Researcher: The target is subunit E of a bacterial NADH:quinone oxidoreductase. The site is a patch of helices and neighbouring loops, with both nonpolar and charged side chains.

The target sequence: MSHETHEHEHGCGCGCQDGQKQFEELTPVLDNYADIPGSLITILQKAQELYGFLSVELMRYIAIETHNSIAKVYGVATFYTQFRFEPVGKYLIMLCQGTACHVNGSEMIEEAVMDYLEIKEGETTADGLFTLNNVACLGCCSLSPVMMINDDTYGQLTKDKVKHILAEIKETEKTIS

The starting minibinder: DEEKKKEAKKMIDEMEKDFLKFMDDLKKYFKENGFDYYKVERFTNKLYKAFFKFLYKLELLLD

This is the structural model for those sequences.
């Protein structure tokens, strides 16, 4: 297995060779699944786990390696709501909008996050720091309204608590250089 | 007609190639001129999705 990677890209659009270097972590997945009928969803799932989101470059590479059109790859990927097509910020906010959280005011919490960060659901702040995603359930109904930021869980949220949490993270990032 | 289907598929392939080149050039322009990376990605992803949805419908029409 060749592991030589080129650190300096020259903007060459050669297709699969560039994609193979850029996306080499996907090779075991492609080796296991590319020849299995109906495996495109599984490949896309694992690609998203590896790279965080499905960039156009990643989907072009998957299309080539699975012998599918890019249009079909996009059609499959966009049909399922689990797939993310935009880069994820350093802090991924997963805000629960399940039934229990909704009854306890998760929509008000979402509004507070959007207003404070000046982004909409699914968007990332301009500084690349925060991404906001609504999720159906985090499995923490007793903590509602609840969100996770990366691996940290924050429950019994209020608008003020949310603003305080996000402000602390922003302050921490200002002191990191 | 199989000959006309081949011509249509070739046209679809050229549209895709031209679209991808246009999008690469557009993103390069915004990057070089200091536009917000995340907003540009968000906007361009909407266009990618719309274009490939249209193209997939055309591909299905030819089958």
């Amino acid at each position: 297995m060749s592991h030589e990677t080129h650190e300096h890209e020259h903007g060459c659009g050669c297709g699969c060779q560039d994609g193979q270097k850029q996306f080499e972590e996907l090779t075991p997945v492609l080796d296991n699944y590319a020849d299995i009928p109906g495996s495109l969803i599984t490949i896309l799932q694992k690609a998203q786990e590896l790279y965080g989101f499905l960039s156009v470059e990643l989907m072009r590479y998957i299309a080539i390696e699975t012998h599918n059109s890019i249009a079909k790859v996009y059609g499959v990927a966009t049909f399922y709501t689990q797939f993310r097509f935009e880069p994820v910020g350093k802090y991924l906010i997963m805000l629960c909008q399940g039934t229990a959280c909704h009854v306890n005011g998760s929509e008000m919490i979402e509004e507070a996050v959007m207003d404070y960060l000046e982004i909409k659901e699914g968007e990332t702040t301009a500084d690349g720091l925060f991404t906001l995603n609504n999720v159906a359930c985090l499995g923490c109904c007793s903590l509602s309204p609840v969100m996770m930021i990366n691996d940290d869980t924050y429950g019994q949220l209020t608008k003020d608590k949310v603003k305080h949490i996000l402000a602390e993270i922003k302050e921490t990032e200002k002191t990191i250089s | 007609d199989e000959e006309k289907k081949k011509e249509a598929k070739k046209m679809i392939d050229e549209m895709e190639k031209d679209f991808l080149k246009f999008m690469d050039d557009l993103k390069k322009y915004f990057k070089e001129n200091g536009f917000d990376y995340y907003k540009v990605e968000r906007f361009t992803n909407k266009l990618y999705k719309a274009f490939f949805k249209f193209l997939y419908k055309l591909e299905l029409l030819l089958d």

Modeller: Every structure and verdict on binding here is computed, not measured. Each step makes substitutions in the parent, the best binder so far.

Researcher: What about Tyr38 to Phe, Arg42 to Glu and Tyr48 to Phe?

Modeller: The variant ranks far lower, with no reliable placement. Both tyrosines lose their hydroxyls, and Arg42 gives up a salt bridge to target Glu86. A glutamate facing target Glu86 and Glu123 may be repelled.

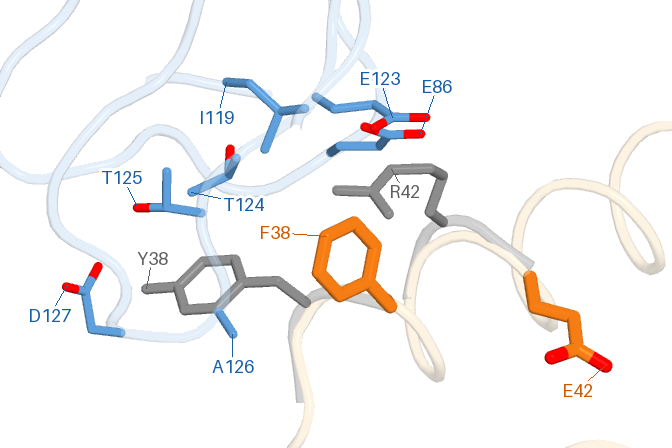
Tyr38 to Phe and Arg42 to Glu, overlaid on the parent's pose near target Glu86 and Thr124, with old side chains gray, new ones orange and target residues blue. Here and below, any dashes link polar atoms that lie close in one sampled model; the text counts only contacts that most of the models share.

Researcher: Lys17 to Glu and Lys49 to Val?

Modeller: This ranks higher and becomes the parent. Val49 keeps the lysine's contacts with target Tyr74 and Phe85, though not Thr78; a compact nonpolar group plausibly suits those rings. Position 17 makes no lasting contact either way.

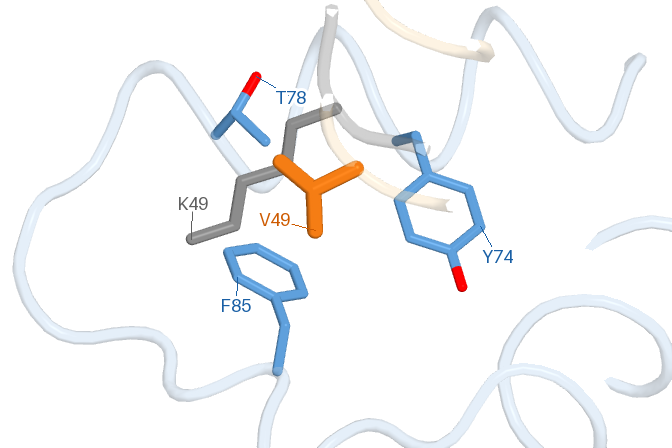
Lys49 to Val beside target Tyr74, Thr78 and Phe85.

Researcher: Glu41 to Tyr, Arg42 to Asn and Asn45 to Val?

Modeller: Together they are predicted to diminish binding greatly, and no dependable pose emerges. In the parent, these residues meet target Pro87, Glu86 and Phe85, respectively. Any of the substitutions could disturb that fit.

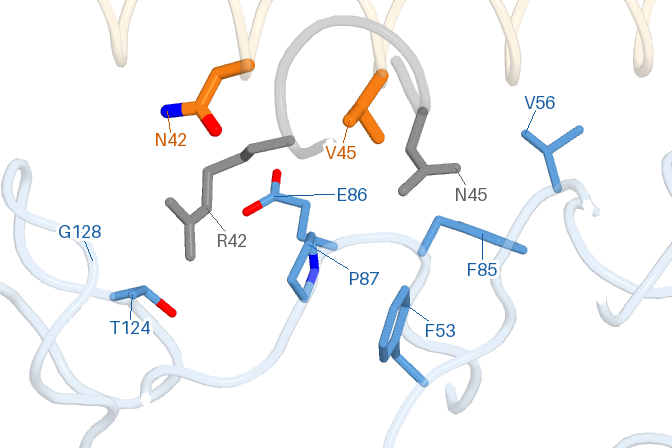
Asn45 to Val and Arg42 to Asn near target Phe85, Glu86 and Pro87.

Researcher: Tyr56 to Lys and Glu59 to Asp?

Modeller: The pair is far inferior by the score. Tyr56 lies against target Ala71, Lys72 and Gly75, whereas lysine only grazes the surface. The shorter Asp59 loses the hydrogen bond to target Ser69.

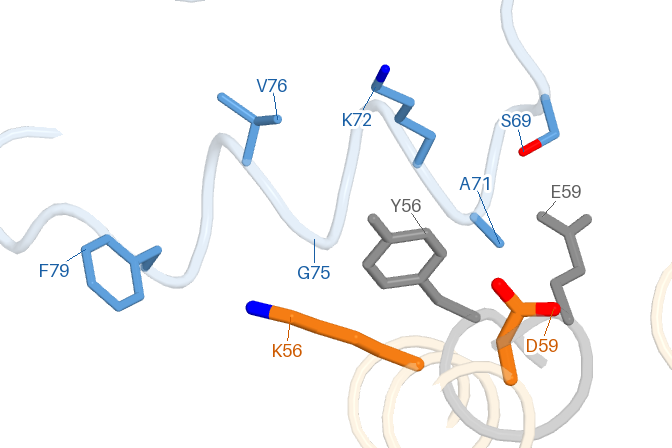
Tyr56 to Lys and Glu59 to Asp near target Ser69, Ala71 and Gly75.

Researcher: Asp13 to Asn, Lys39 to Glu and Asn45 to Val?

Modeller: This design is more likely to bind, by the model, and becomes the parent. Val45 gives up a hydrogen bond to target Phe85's backbone but packs against Phe85 and Glu86, perhaps extending the nonpolar patch beside binder Val49. Asn13 and Glu39 make no steady contact. Evidently Val45 alone need not abolish the pose.

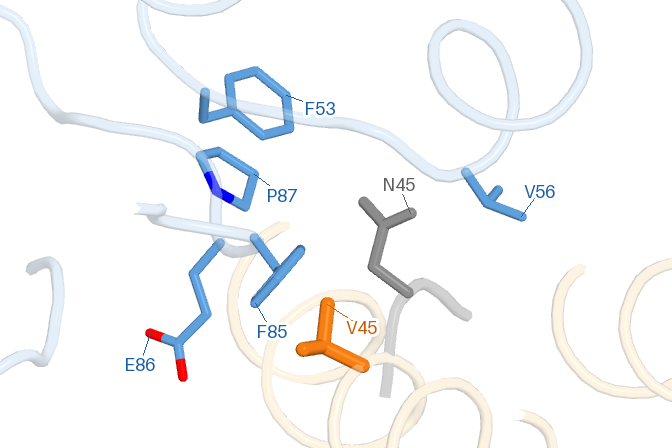
Asn45 to Val beside target Phe85 and Glu86.

Researcher: Asp36 to Gln and Tyr48 to Phe?

Modeller: They rank much lower, leaving the pose uncertain. Asp36 touches target Ala126 in the parent, while Tyr48 rests on target Val56 and Tyr74. Phe48 has now accompanied a lost pose twice, hinting that the hydroxyl matters, though the contacts don't show why.

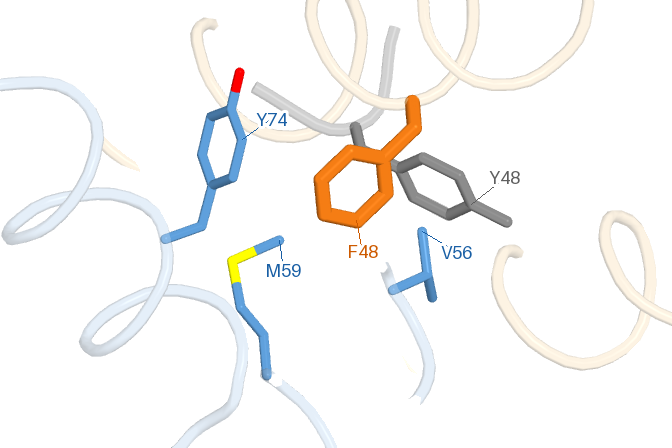
Tyr48 to Phe near target Val56 and Tyr74.

Researcher: Asp36 to Leu, Val45 to Leu and Val49 to Ile?

Modeller: By the score, that is far inferior. Leu36 leaves target Ala126, Leu45 keeps valine's partners, and Ile49 loses target Phe85. The larger side chains may crowd the patch.

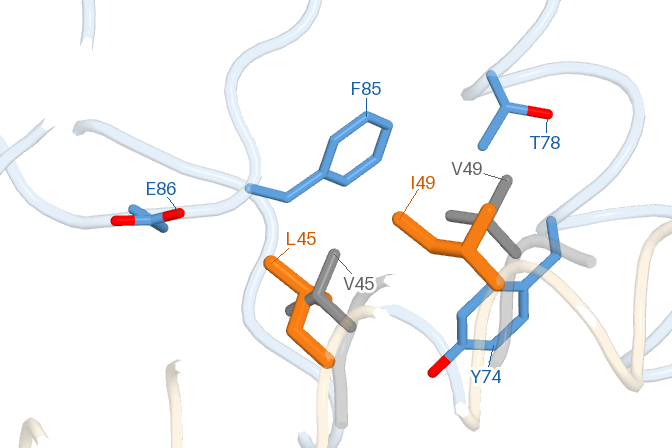
Val49 to Ile and Val45 to Leu near target Tyr74, Thr78 and Phe85.

Researcher: Tyr48 to Arg and Lys53 to Gly?

Modeller: The result ranks lower. Arg48 keeps tyrosine's partners and adds a hydrogen bond to target Tyr74, but Gly53 loses target Thr78 and may loosen the binder's helix. Salt bridges to target Glu57 and Arg60 also disappear.

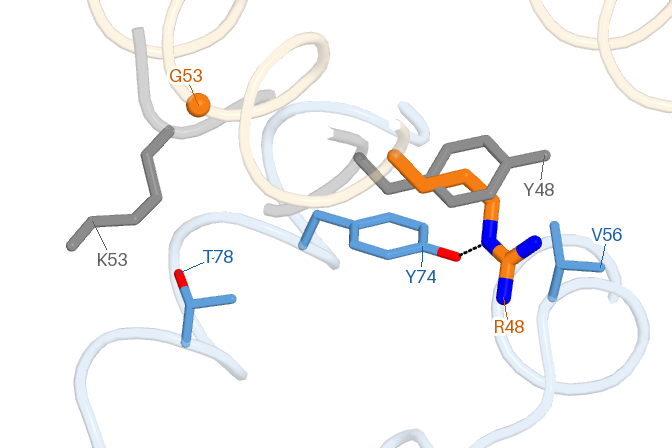
Tyr48 to Arg and Lys53 to Gly near target Val56, Tyr74 and Thr78.

Researcher: Glu16 to Ala and Asp36 to Ser?

Modeller: These are predicted to boost binding, and both carry forward. Ser36, in the binder's loop, turns simple contact with target Ala126 into a hydrogen bond to its backbone. Ala16 only brushes target Ile70 and loses the bond to target Ala71's backbone. Binder Glu17 replaces Asp24 in pairing with target Arg60. Either substitution could explain the gain.

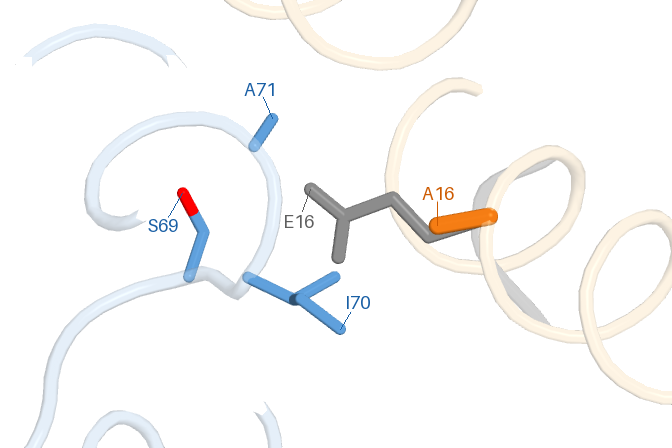
Glu16 to Ala beside target Ile70 and Ala71.

Researcher: Tyr38 to Phe and Glu59 to Pro?

Modeller: By the model, binding becomes much less likely. Phe38 retains tyrosine's packing, but Pro59 loses the hydrogen bond to target Ser69, and binder Phe52 slips off target Ile70 and Ala71. Proline may distort the helix, although the missing hydroxyl could also count.

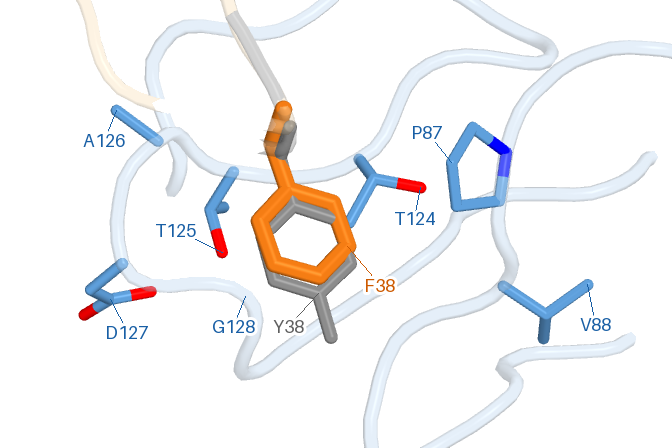
Tyr38 to Phe near target Pro87, Thr124, Ala126 and Gly128.

Researcher: Glu41 to Ile, Val49 to Lys and Lys53 to Arg?

Modeller: This set is inferior by the score. Ile41 adds target Glu86 to its Pro87 contact, and Arg53 stays on target Thr78. Lys49 loses target Tyr74, consistent with valine fitting better there.

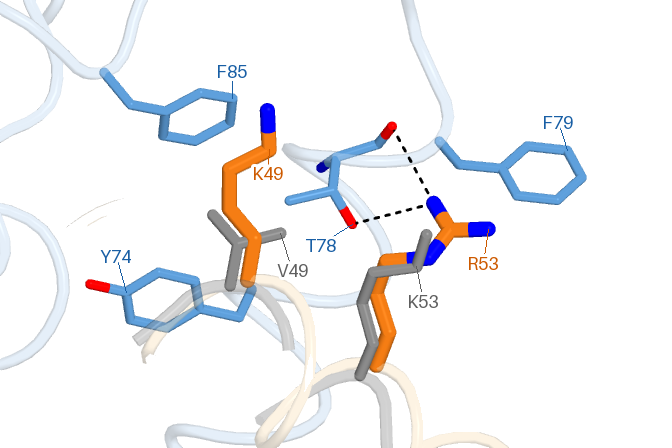
Val49 to Lys and Lys53 to Arg near target Tyr74, Thr78 and Phe85.

Researcher: Lys53 to Arg and Tyr56 to Lys?

Modeller: A large drop in binding is predicted. Arg53 gains a hydrogen bond to target Thr78's backbone, but Lys56 loses the ring's contacts, and binder Glu59 releases target Ser69. Lysine again seems a poor replacement for a broad ring, especially near target Lys72's positive charge.

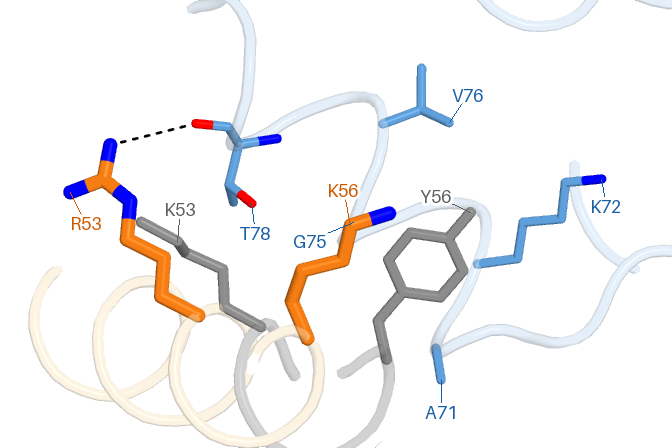
Tyr56 to Lys and Lys53 to Arg near target Ala71, Lys72 and Thr78.

Researcher: Phe52 to Ile and Leu55 to Tyr?

Modeller: The design ranks far lower and has no trustworthy pose. Phe52 spans target Ile70, Ala71 and Tyr74, which isoleucine may be unable to cover. Leu55 only skims target Ala71, and tyrosine adds bulk there.

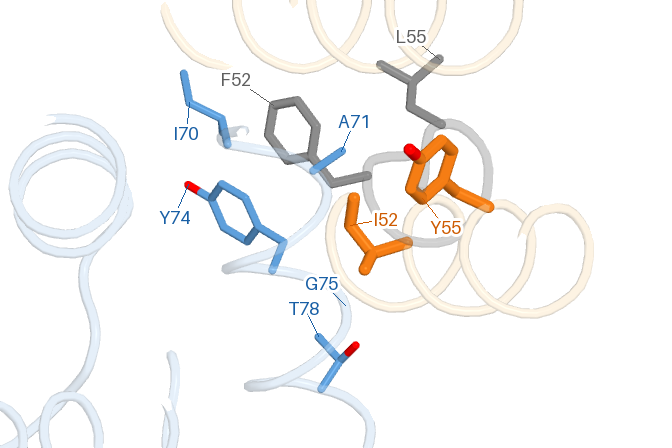
Phe52 to Ile and Leu55 to Tyr near target Ile70, Ala71 and Tyr74.

Researcher: Leu20 to Val and Phe52 to Arg?

Modeller: That is far less likely to bind, by the model, which cannot settle on a placement. Both original residues cover target Ile70. Valine shortens the reach, while arginine probably brings charge into a nonpolar patch.

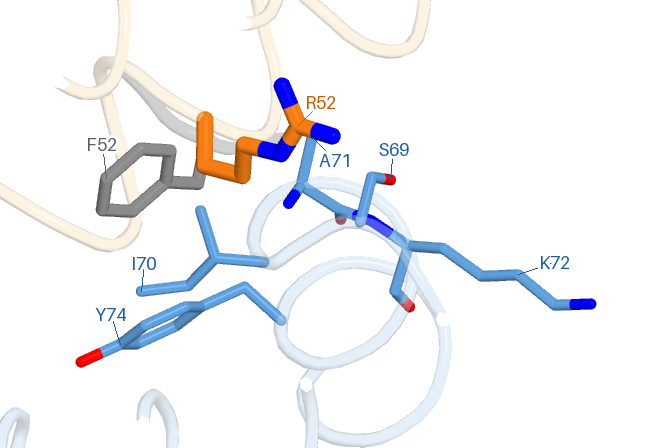
Phe52 to Arg, overlaid on the parent's pose near target Ile70, Ala71 and Tyr74.

Researcher: Tyr38 to Lys and Lys53 to Leu?

Modeller: The score finds this greatly inferior. Lys38 loses the ring's packing against target Pro87, Thr124, Ala126 and Gly128, and Leu53 only just reaches target Thr78. A new salt bridge from binder Lys46 to target Glu123 evidently cannot compensate.

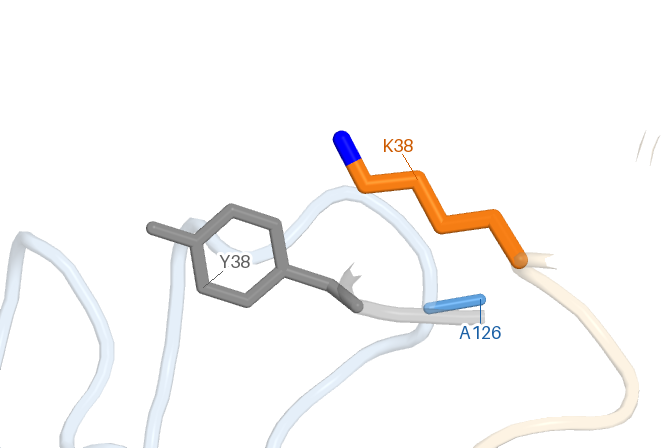
Tyr38 to Lys near target Ala126, with the parent overlaid on the new pose.

Researcher: Val45 to Arg and Tyr56 to Leu?

Modeller: Predicted binding diminishes sharply, with no clear pose. Arginine may be too large for valine's place against target Phe85 and Glu86, and leucine lacks the flat face that covers target Gly75.

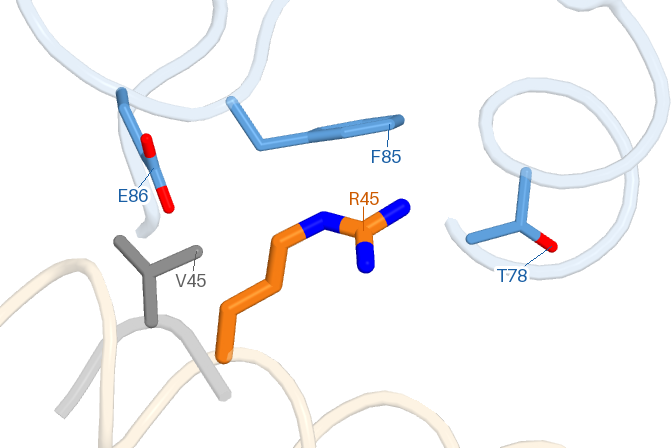
Val45 to Arg near target Phe85 and Glu86.

Researcher: Glu41 to Asp and Arg42 to Lys?

Modeller: They rank far lower, despite preserving both charges. Asp41 still touches target Pro87. Lys42 keeps target Glu86 but loses Glu123 and the hydrogen bond to Thr124's backbone, suggesting that arginine's reach and branched tip matter.

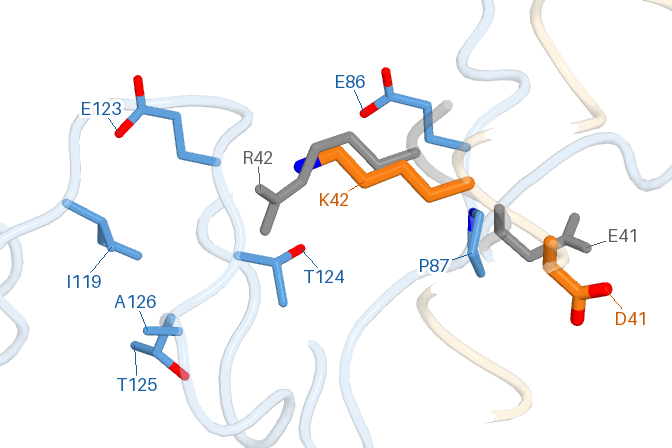
Arg42 to Lys and Glu41 to Asp near target Glu86, Pro87, Glu123 and Thr124.

Researcher: Leu20 to Ala and Glu41 to Leu?

Modeller: This variant is far inferior by the score, and its placement is unresolved. Alanine probably cannot fill leucine's space against target Arg60 and Ile70, though replacing Glu41 beside target Pro87 may contribute.

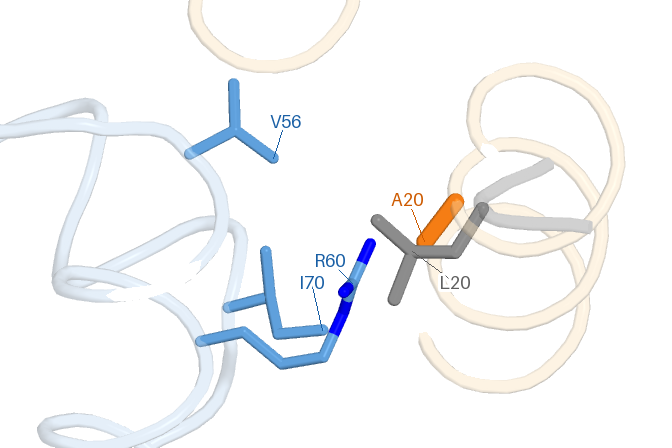
Leu20 to Ala near target Arg60 and Ile70.

Researcher: Which design comes out best?

Modeller: The parent carrying Asn13, Ala16, Glu17, Ser36, Glu39, Val45 and Val49. It ranks far higher than the start, with a confidently predicted interface.

Its sequence: DEEKKKEAKKMINEMAEDFLKFMDDLKKYFKENGFSYYEVERFTVKLYVAFFKFLYKLELLLD

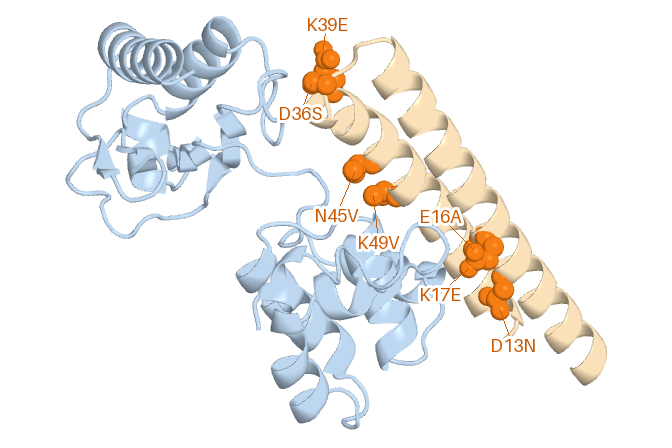
The final complex, with the target pale blue, the binder pale orange and side chains that differ from the start as orange spheres.

Researcher: What does this target want from a binder?

Modeller: The predictions favor a nonpolar face with aromatic anchors. Against the target's helices, that means binder Leu20 and Phe52 over Ile70, Tyr48 against Val56 and Tyr74, and Tyr56 across Ala71 and Gly75. At its loops, binder Tyr38 lies between Pro87 and Thr124, and compact valines at 45 and 49 meet Phe85.

Around these, they favor polar links: binder Glu17 to target Arg60, Glu59 to target Ser69, and Ser36 and Arg42 to the backbone of target Ala126 and Thr124, respectively.

They disfavor replacing the rings, shrinking Leu20, enlarging the valines, swapping Arg42 even for lysine, or putting glycine or proline in the contacting helix. Because substitutions always come in groups, each single-position preference remains an inference.